# Substitutions in a minibinder against FlgN

The target was the bacterial flagellar protein FlgN.

Target sequence: MDLVIRRDIRKLLHDAQEVQKGLDMLEQDHDDWARERQQYDLVRLIKRVNRLESDVSMMQSDCMSMGLIYHEDGIWQVVFNDLKQVRTDLSDSYIHPGELKQLEVDWDRLNKTIGQIQKHLQNSESFLIIKGDIVSGRKLKKA

Starting binder sequence: MSRRVRRFIERREEYIEEVRSAASEDFLGVLLDEPDDDDDFGLSSEEIEELLAAGFTAEEIEALLDAMLEIWDEVNRAIDEAIARRR

Modelled complex:
């Protein structure tokens, strides 16, 4: 599998995790202080979804330019429709508990569709990507 | 390794501290100024080609990408913590 596609998958999965984290934080906003916090958490969640959508678009474009056509011809339309539902759920400046449950359902669907695309691309290559520290003689500082 | 990637790794601690400082002084401004862009936190196709030309393997380049994304996780966590501490 081409290294550019491997990069796209890693960014996509990373940014999906960031969306999940943002959703988890939004779930914890429960009082008057949380309502102000919800506004900030919502803005950040929307930005994370925007980045995720950009990742999906880049992957589709890179797949097309390399002739890697997903054999189930509707999968890209499915993932963009899933993205649209999540964006619609986030279109208000405030999310009620019932609307939060709908957002969670739509996100779970989107995340599952992303996983299907990723598994299909990885199955076209015989190897798992193994994380390593390429600067093993140099330690990166951590906060 | 590209000059941009090297500087990003070397400046990781400074960058995180700049975010924390900005969040404590102008929390809303930091939140709204978060970049919407681009591949600053991931490798561009040009950077991948430069690393390959420098002799890095695909596995090494992927590990570098993971390290850069981890730095971005630390930045996001710092912002999230600043939001959580808001009065």
């Amino acid at each position: 599998m081409d290294l550019v596609i491997r990069r796209d998958i890693r960014k996509l999965l990373h940014d999906a995790q960031e969306v999940q984290k943002g959703l988890d934080m939004l779930e914890q906003d429960h009082d008057d202080w949380a309502r102000e916090r919800q506004q900030y958490d919502l803005v950040r969640l929307i930005k994370r979804v925007n980045r995720l959508e950009s990742d999906v678009s880049m992957m589709q474009s890179d797949c097309m330019s390399m002739g890697l056509i997903y054999h189930e011809d509707g999968i890209w339309q499915v993932v963009f429709n899933d993205l649209k539902q999540v964006r619609t759920d986030l279109s208000d400046s405030y999310i009620h508990p019932g609307e939060l449950k709908q957002l969670e359902v739509d996100w779970d669907r989107l995340n599952k569709t992303i996983g299907q695309i990723q598994k299909h691309l990885q199955n076209s290559e015989s190897f798992l990507i193994i994380k390593g520290d390429i600067v093993s003689g140099r330690k990166l500082k951590k906060a | 390794m590209s000059r941009r990637v090297r500087r990003f790794i070397e400046r990781r601690e400074e960058y995180i501290e700049e975010v924390r400082s900005a969040a404590s002084e102008d929390f809303l401004g930091v939140l709204l100024d978060e970049p919407d862009d681009d591949d600053d936190f991931g490798l561009s196709s040009e950077e991948i080609e430069e690393l390959l030309a420098a002799g890095f393997t695909a596995e090494e380049i992927e590990a570098l990408l993971d390290a850069m994304l981890e730095i971005w996780d630390e930045v996001n966590r710092a912002i999230d913590e600043a939001i959580a501490r808001r009065r």

All structures here were modeled, and every effect on binding is a prediction rather than a measurement.

## Binder helices 2 to 4 and the loops

The first variant was S45N+W72E. Binder S45, in helix 3, grazed target V4 and R7, while W72, in helix 4, rested against target R51. With both substitutions in place, predicted binding rose, and this became the parent sequence. N45 hydrogen-bonded to target R7 and D62, and E72 formed a salt bridge with target R51, despite lying near the target's acidic D15. Either new pairing may have helped.

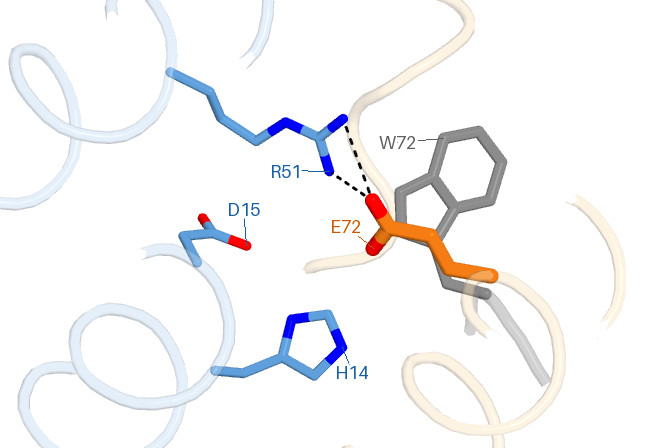
W72E beside target H14, D15 and R51, with the old side chain gray, the new one orange and target residues blue. The close-ups each come from a single predicted structure, whose polar contacts are dashed; some don't hold up in repeat predictions, and the text doesn't count them.

L28Q+L31D altered helix 2, where L28 lay against target Y40 and L31 contacted target R44 and, through its backbone, K47. When these were applied, modeled binding persisted essentially unchanged, and the parent sequence was kept. Q28 only brushed target Y40 and D31 had no lasting partner, suggesting that neither leucine was essential.

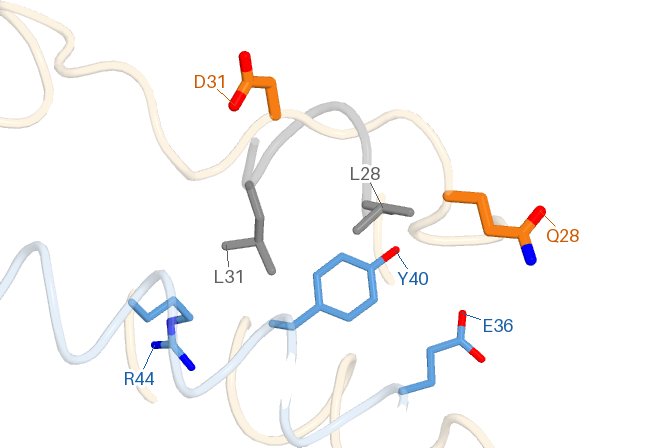
L28Q+L31D near target E36, Y40 and R44.

L28D+S44T again replaced the leucine against target Y40, along with a loop serine that skimmed target R7. The change was judged probably neutral and was not adopted. D28 and T44 made only glancing contact with those same partners, so position 28 appeared to tolerate even a charge.

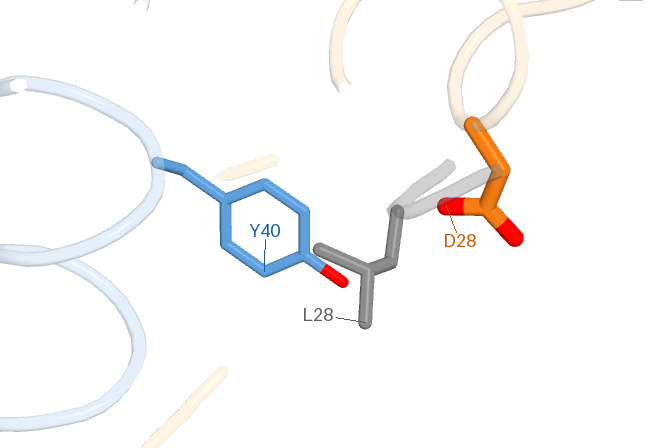
L28D beside target Y40.

In A23S+E34Y+E50D, only the loop residue E34 had an existing partner, a backbone hydrogen bond to target K47. Predicted affinity increased, and all three substitutions entered the parent sequence. Y34 lay against target K47, and binder D36 gained a salt bridge to that lysine, while S23 and D50 stayed uninvolved. An aromatic ring can cover a lysine's hydrocarbon stem, a plausible benefit, though Y34 was not tested alone.

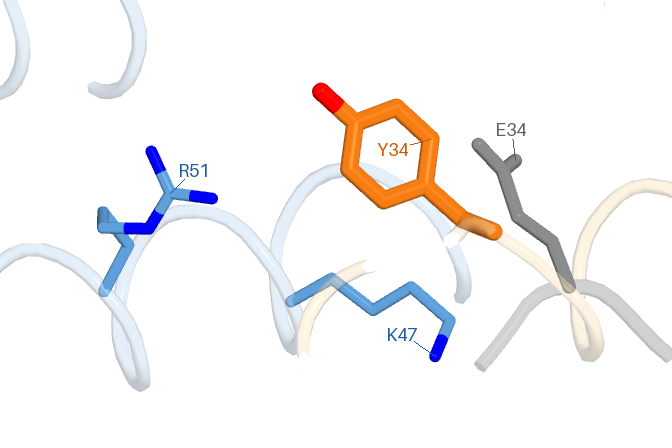
E34Y near target K47 and R51.

## Binder helix 4 and its flanking contacts

E25D+E62L changed a helix 2 residue with no regular partner and a helix 4 glutamate that touched target L3 and formed salt bridges with target R6 and R10. The variant's modeled grip was tighter than before, making it the parent sequence. D25 remained uninvolved, but L62 nestled among target L3, R6, R7 and R10, and binder E59 took up a salt bridge with target R6. Arginine stems are nonpolar, which may explain how leucine suited such a charged patch.

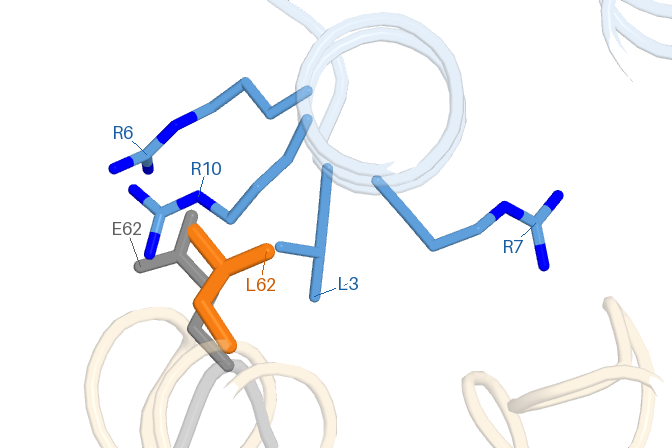
E62L among target L3, R6, R7 and R10.

L31Y+E59V+N76Y replaced L31, now against target Y40, the E59 bridge to target R6, and N76, which hydrogen-bonded to target R44 and R48. With these in place, predicted binding fell sharply, and the variant was dropped. The binder shifted, Y31 and V59 had no stable partners, and Y76 merely grazed target R44 and R51. Lost polar pairings and two bulky rings could each have contributed.

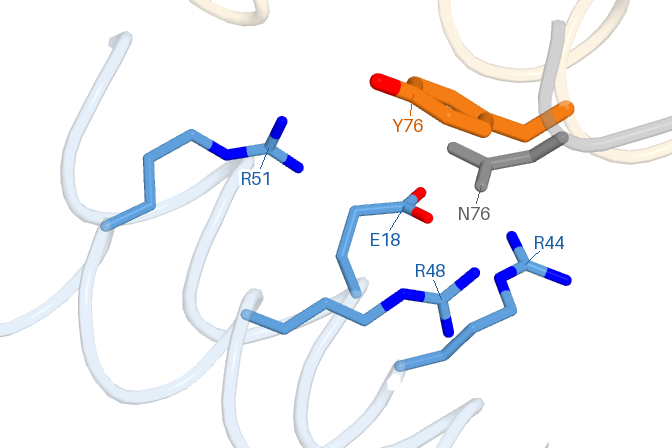
N76Y near target E18, R44, R48 and R51.

L28V+D36E changed the leucine against target Q39 and Y40 and the aspartate bridging to target K47. Once they were applied, modeled binding weakened, so neither was kept. Both new residues were disengaged, and binder L32 and Y34 also lost target K47. Position 28 had tolerated other substitutions, so the wider loosening around this lysine may have mattered more.

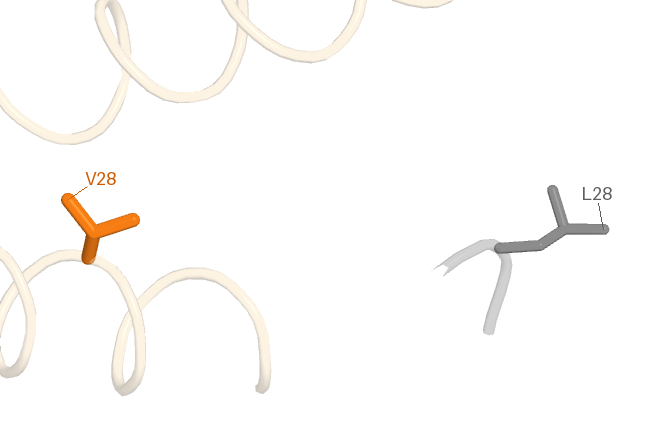
L28V, with the old binder laid onto the new pose and no target residue close enough to draw.

L62I+E72K+D80N altered the leucine in the target's L3 patch and the acids paired with target R51 and R44. The result was assessed as probably a much worse binder and set aside. I62 missed target R7, and N80 only skimmed target M25. K72 bridged to target D15 but brought positive charge near R51. Removing two acids from an arginine-rich surface was a likely cost.

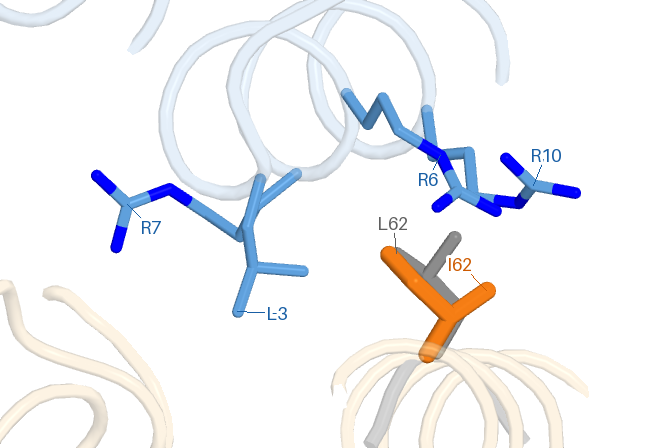
L62I among target L3, R6, R7 and R10.

D36S+L62M+E72A removed the salt bridges to target K47 and R51 and again replaced the leucine beside target L3. Predicted affinity stayed put, as did the parent sequence. S36 and A72 had no consistent partners, while M62 preserved the leucine's contacts with target L3, R6, R7 and R10. Methionine seemed an adequate nonpolar stand-in, and neither bridge looked indispensable.

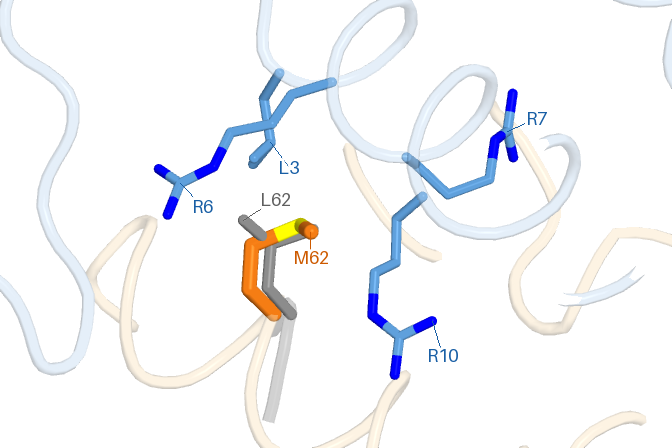
L62M among target L3, R6, R7 and R10.

L65A+D66E+E72K changed L65, lying along target R7 and R10, and the acids bridging to target R10 and R51. This variant's computed grip was looser than before, and it was discarded. A65 and E66 lost their contacts, and K72 sat near the like-charged target R51. Since alanine had been tolerated at 72, repulsion or the losses around target R10 were likelier causes than that missing bridge.

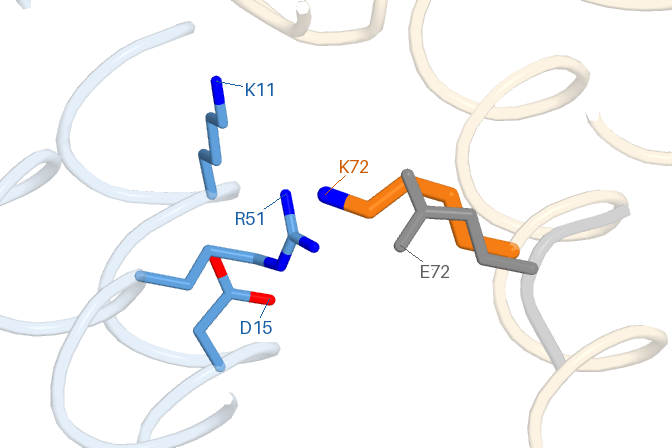
E72K near target K11, D15 and R51.

L31I+N76E replaced the leucine against target Y40 and the asparagine bonded to target R44 and R48. With both in place, predicted binding stayed level, and the parent sequence stood. I31 touched target Y40 and V43, and E76 formed salt bridges with both arginines. Exposed charges compete with water, perhaps explaining why these bridges brought no clear gain.

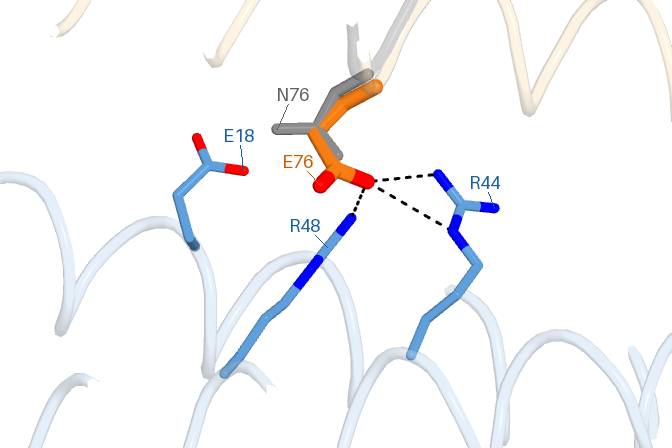
N76E near target E18, R44 and R48.

D66E+N76S+I83R changed the aspartate paired with target R10, that same asparagine, and an isoleucine against target R37 and Y40. When they were applied, modeled binding weakened greatly, and none was retained. E66 kept its bridge, but S76 held only target R48, R83 held only target Y40, and binder L62 lost target R10. Serine was probably too short to span both arginines, and R83 added positive charge to a basic region.

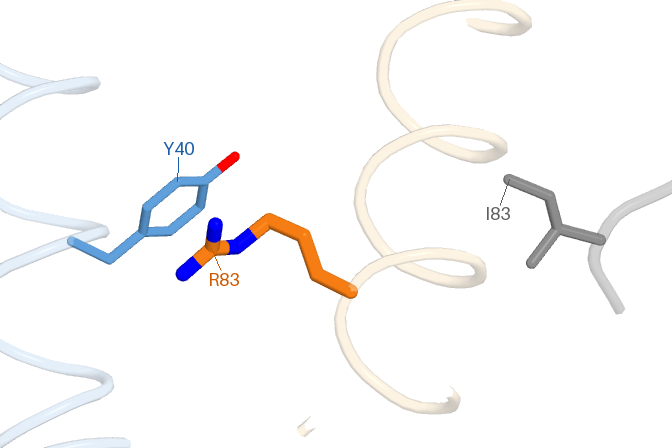
I83R beside target Y40, with the old binder laid onto the new pose.

## The binder's loops and the target's first helix

Y34E+F41G+R86L replaced two loop aromatics, resting on target K47 and M58 respectively, and a helix 4 arginine against target Y40. The combination was rated probably neutral and went no further. E34 bridged to target R51, G41 brushed target K11, and L86 disengaged. Binder L31 gained contacts with target R44 and K47, which may have helped offset the losses.

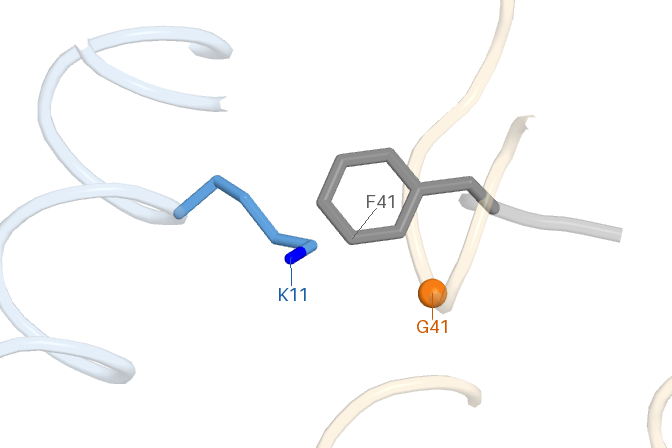
F41G near target K11, with the old binder laid onto the new pose.

D66N+L69S changed the aspartate bridging to target R10 and the leucine against target K11 and H14. Predicted affinity decreased steeply, and the parent sequence was retained. The binder could not be placed reliably, so its new contacts were unknown. Losing a charge and a nonpolar side chain together may have undermined the middle of helix 4's binding face.

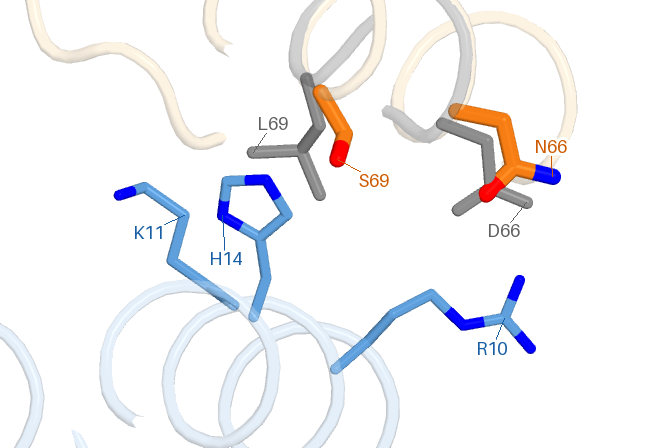
D66N+L69S near target R10, K11 and H14, with the variant laid onto the parent sequence's pose.

E10A+A58D altered a helix 1 residue with no regular partner and a helix 4 alanine touching target L3. The modeled grip was no tighter or looser than before, so neither was carried forward. A10 stayed uninvolved and D58 still touched target L3, suggesting that position 58 lay at the patch's rim, where a charge could remain in water.

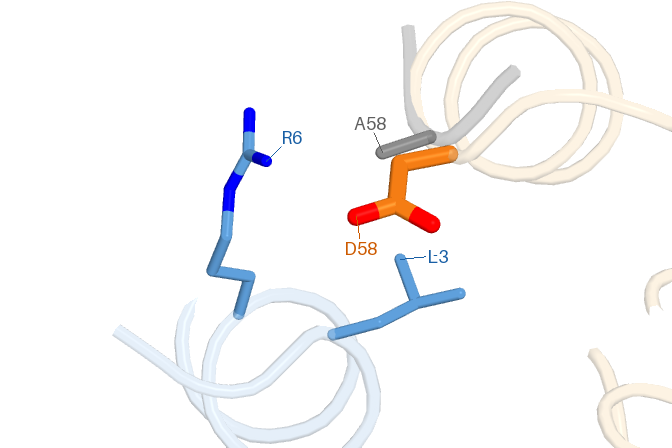
A58D near target L3 and R6.

I48L+R86F replaced a helix 3 isoleucine against target L3, V4 and R7 and the arginine against target Y40. With these in place, predicted binding held level, and the parent sequence was unchanged. L48 and F86 kept the same partners, so a similar nonpolar side chain apparently sufficed at 48, and charge seemed unimportant at 86.

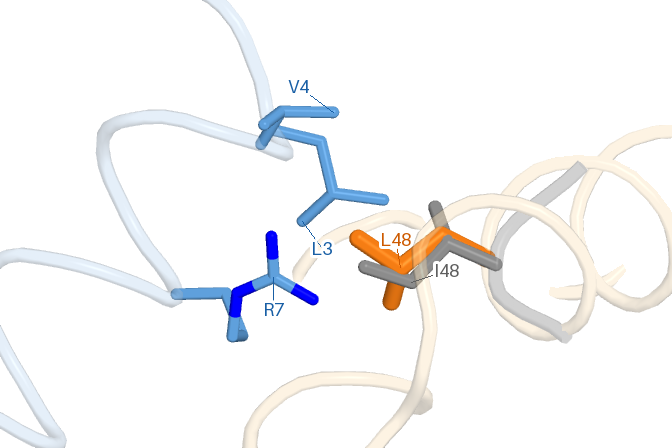
I48L beside target L3, V4 and R7.

N45L+R86M changed that arginine again, together with the asparagine that touched target V4 and hydrogen-bonded to target R7 and D62. When the pair was applied, computed binding weakened, and it was rejected. M86 stayed against target Y40, but L45 only grazed target V4 and R7. Leucine's side chain cannot hydrogen-bond and position 86 had been tolerant, making N45L the likelier cause.

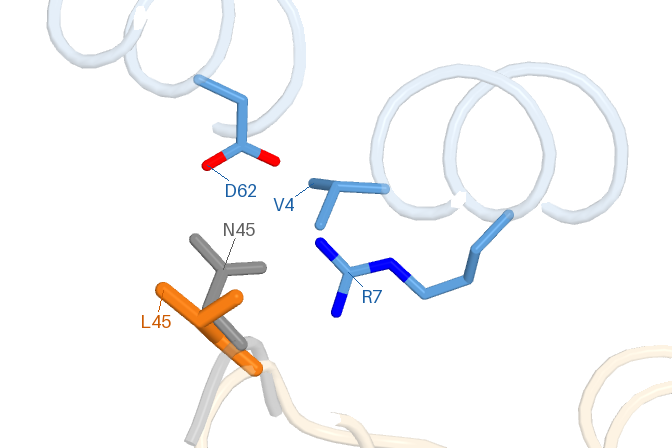
N45L near target V4, R7 and D62.

D66E+D80Y replaced the aspartates bridging to target R10 and R44. The variant was judged probably a worse binder and was not kept. The binder moved, with E66 retaining its bridge and Y80 lying against target M25 instead of R44. The lost bridge may have mattered, but every variant containing D66E had fared worse, so the longer acid also remained suspect.

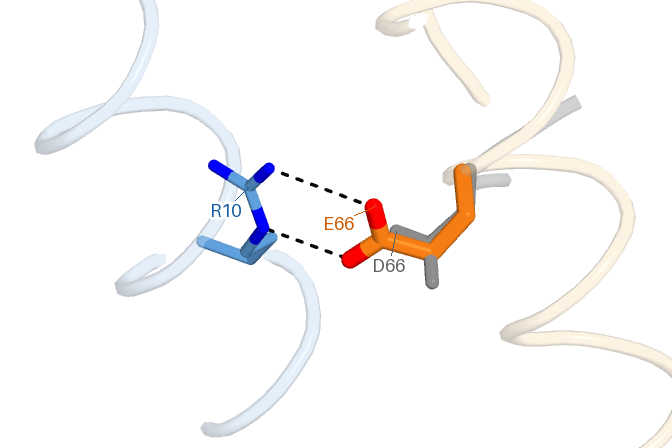
D66E beside target R10.

L43Q+I61R+L62R changed a loop leucine whose backbone bonded to target R7 and two helix 4 residues against target L3. Predicted affinity decreased greatly, and the variant was abandoned. The binder was displaced, Q43 met target H14, neither new arginine found a stable partner, and binder I48 lost target L3 and R7. Positive charges probably clashed with a nonpolar patch bordered by arginines.

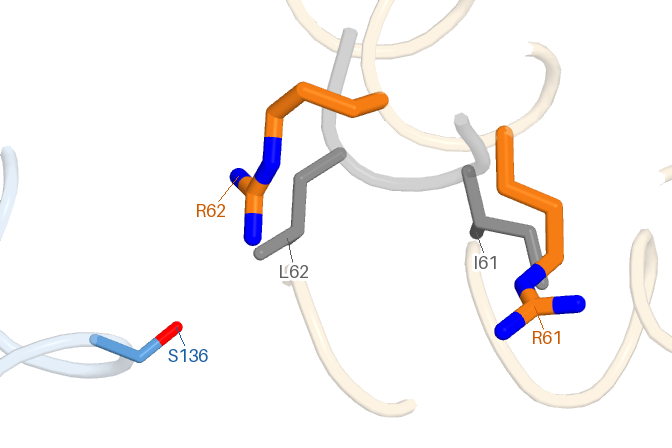
I61R+L62R near target S136, with the old binder laid onto the new pose.

## The interface as a whole

The best design carried A23S+E25D+E34Y+S45N+E50D+E62L+W72E. It was predicted to bind far better than the starting design, with a confidently modeled interface.

Final binder sequence: MSRRVRRFIERREEYIEEVRSASSDDFLGVLLDYPDDDDDFGLSNEEIEDLLAAGFTAEEILALLDAMLEIEDEVNRAIDEAIARRR

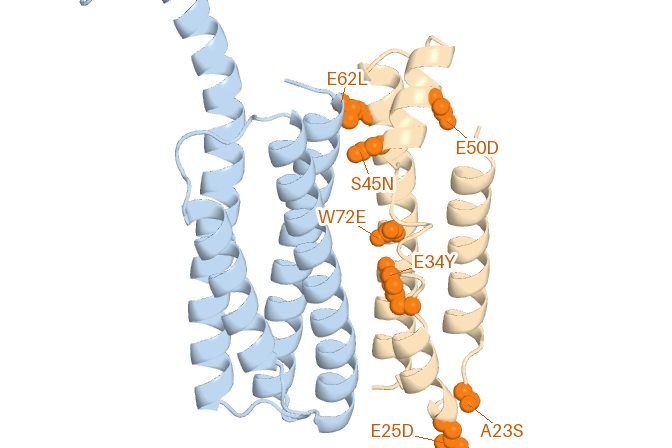
The final complex, with the target pale blue, the binder pale orange and side chains that differ from the start as orange spheres.

The predictions favored nonpolar cover over target L3 and the neighboring arginine stems, supplied by binder I48, L52, I61, L62 and L65 and continued by L69 against target K11 and H14. Leucine also served at 48, and methionine at 62. Around this patch they favored precise polar partners: binder N45 for target R7 and D62, D66 for target R10, asparagine or glutamate at 76 for target R44 and R48, and D80 for target R44. Binder positions 28, 34, 58 and 86 were more forgiving, and 72 accepted glutamate or alanine.

The predictions argued against positive charge at binder positions 61, 62, 72 and 83, tyrosine at 76 or 80, and smaller side chains at 65 or 69. Because substitutions always came in groups, each of these preferences remained an inference.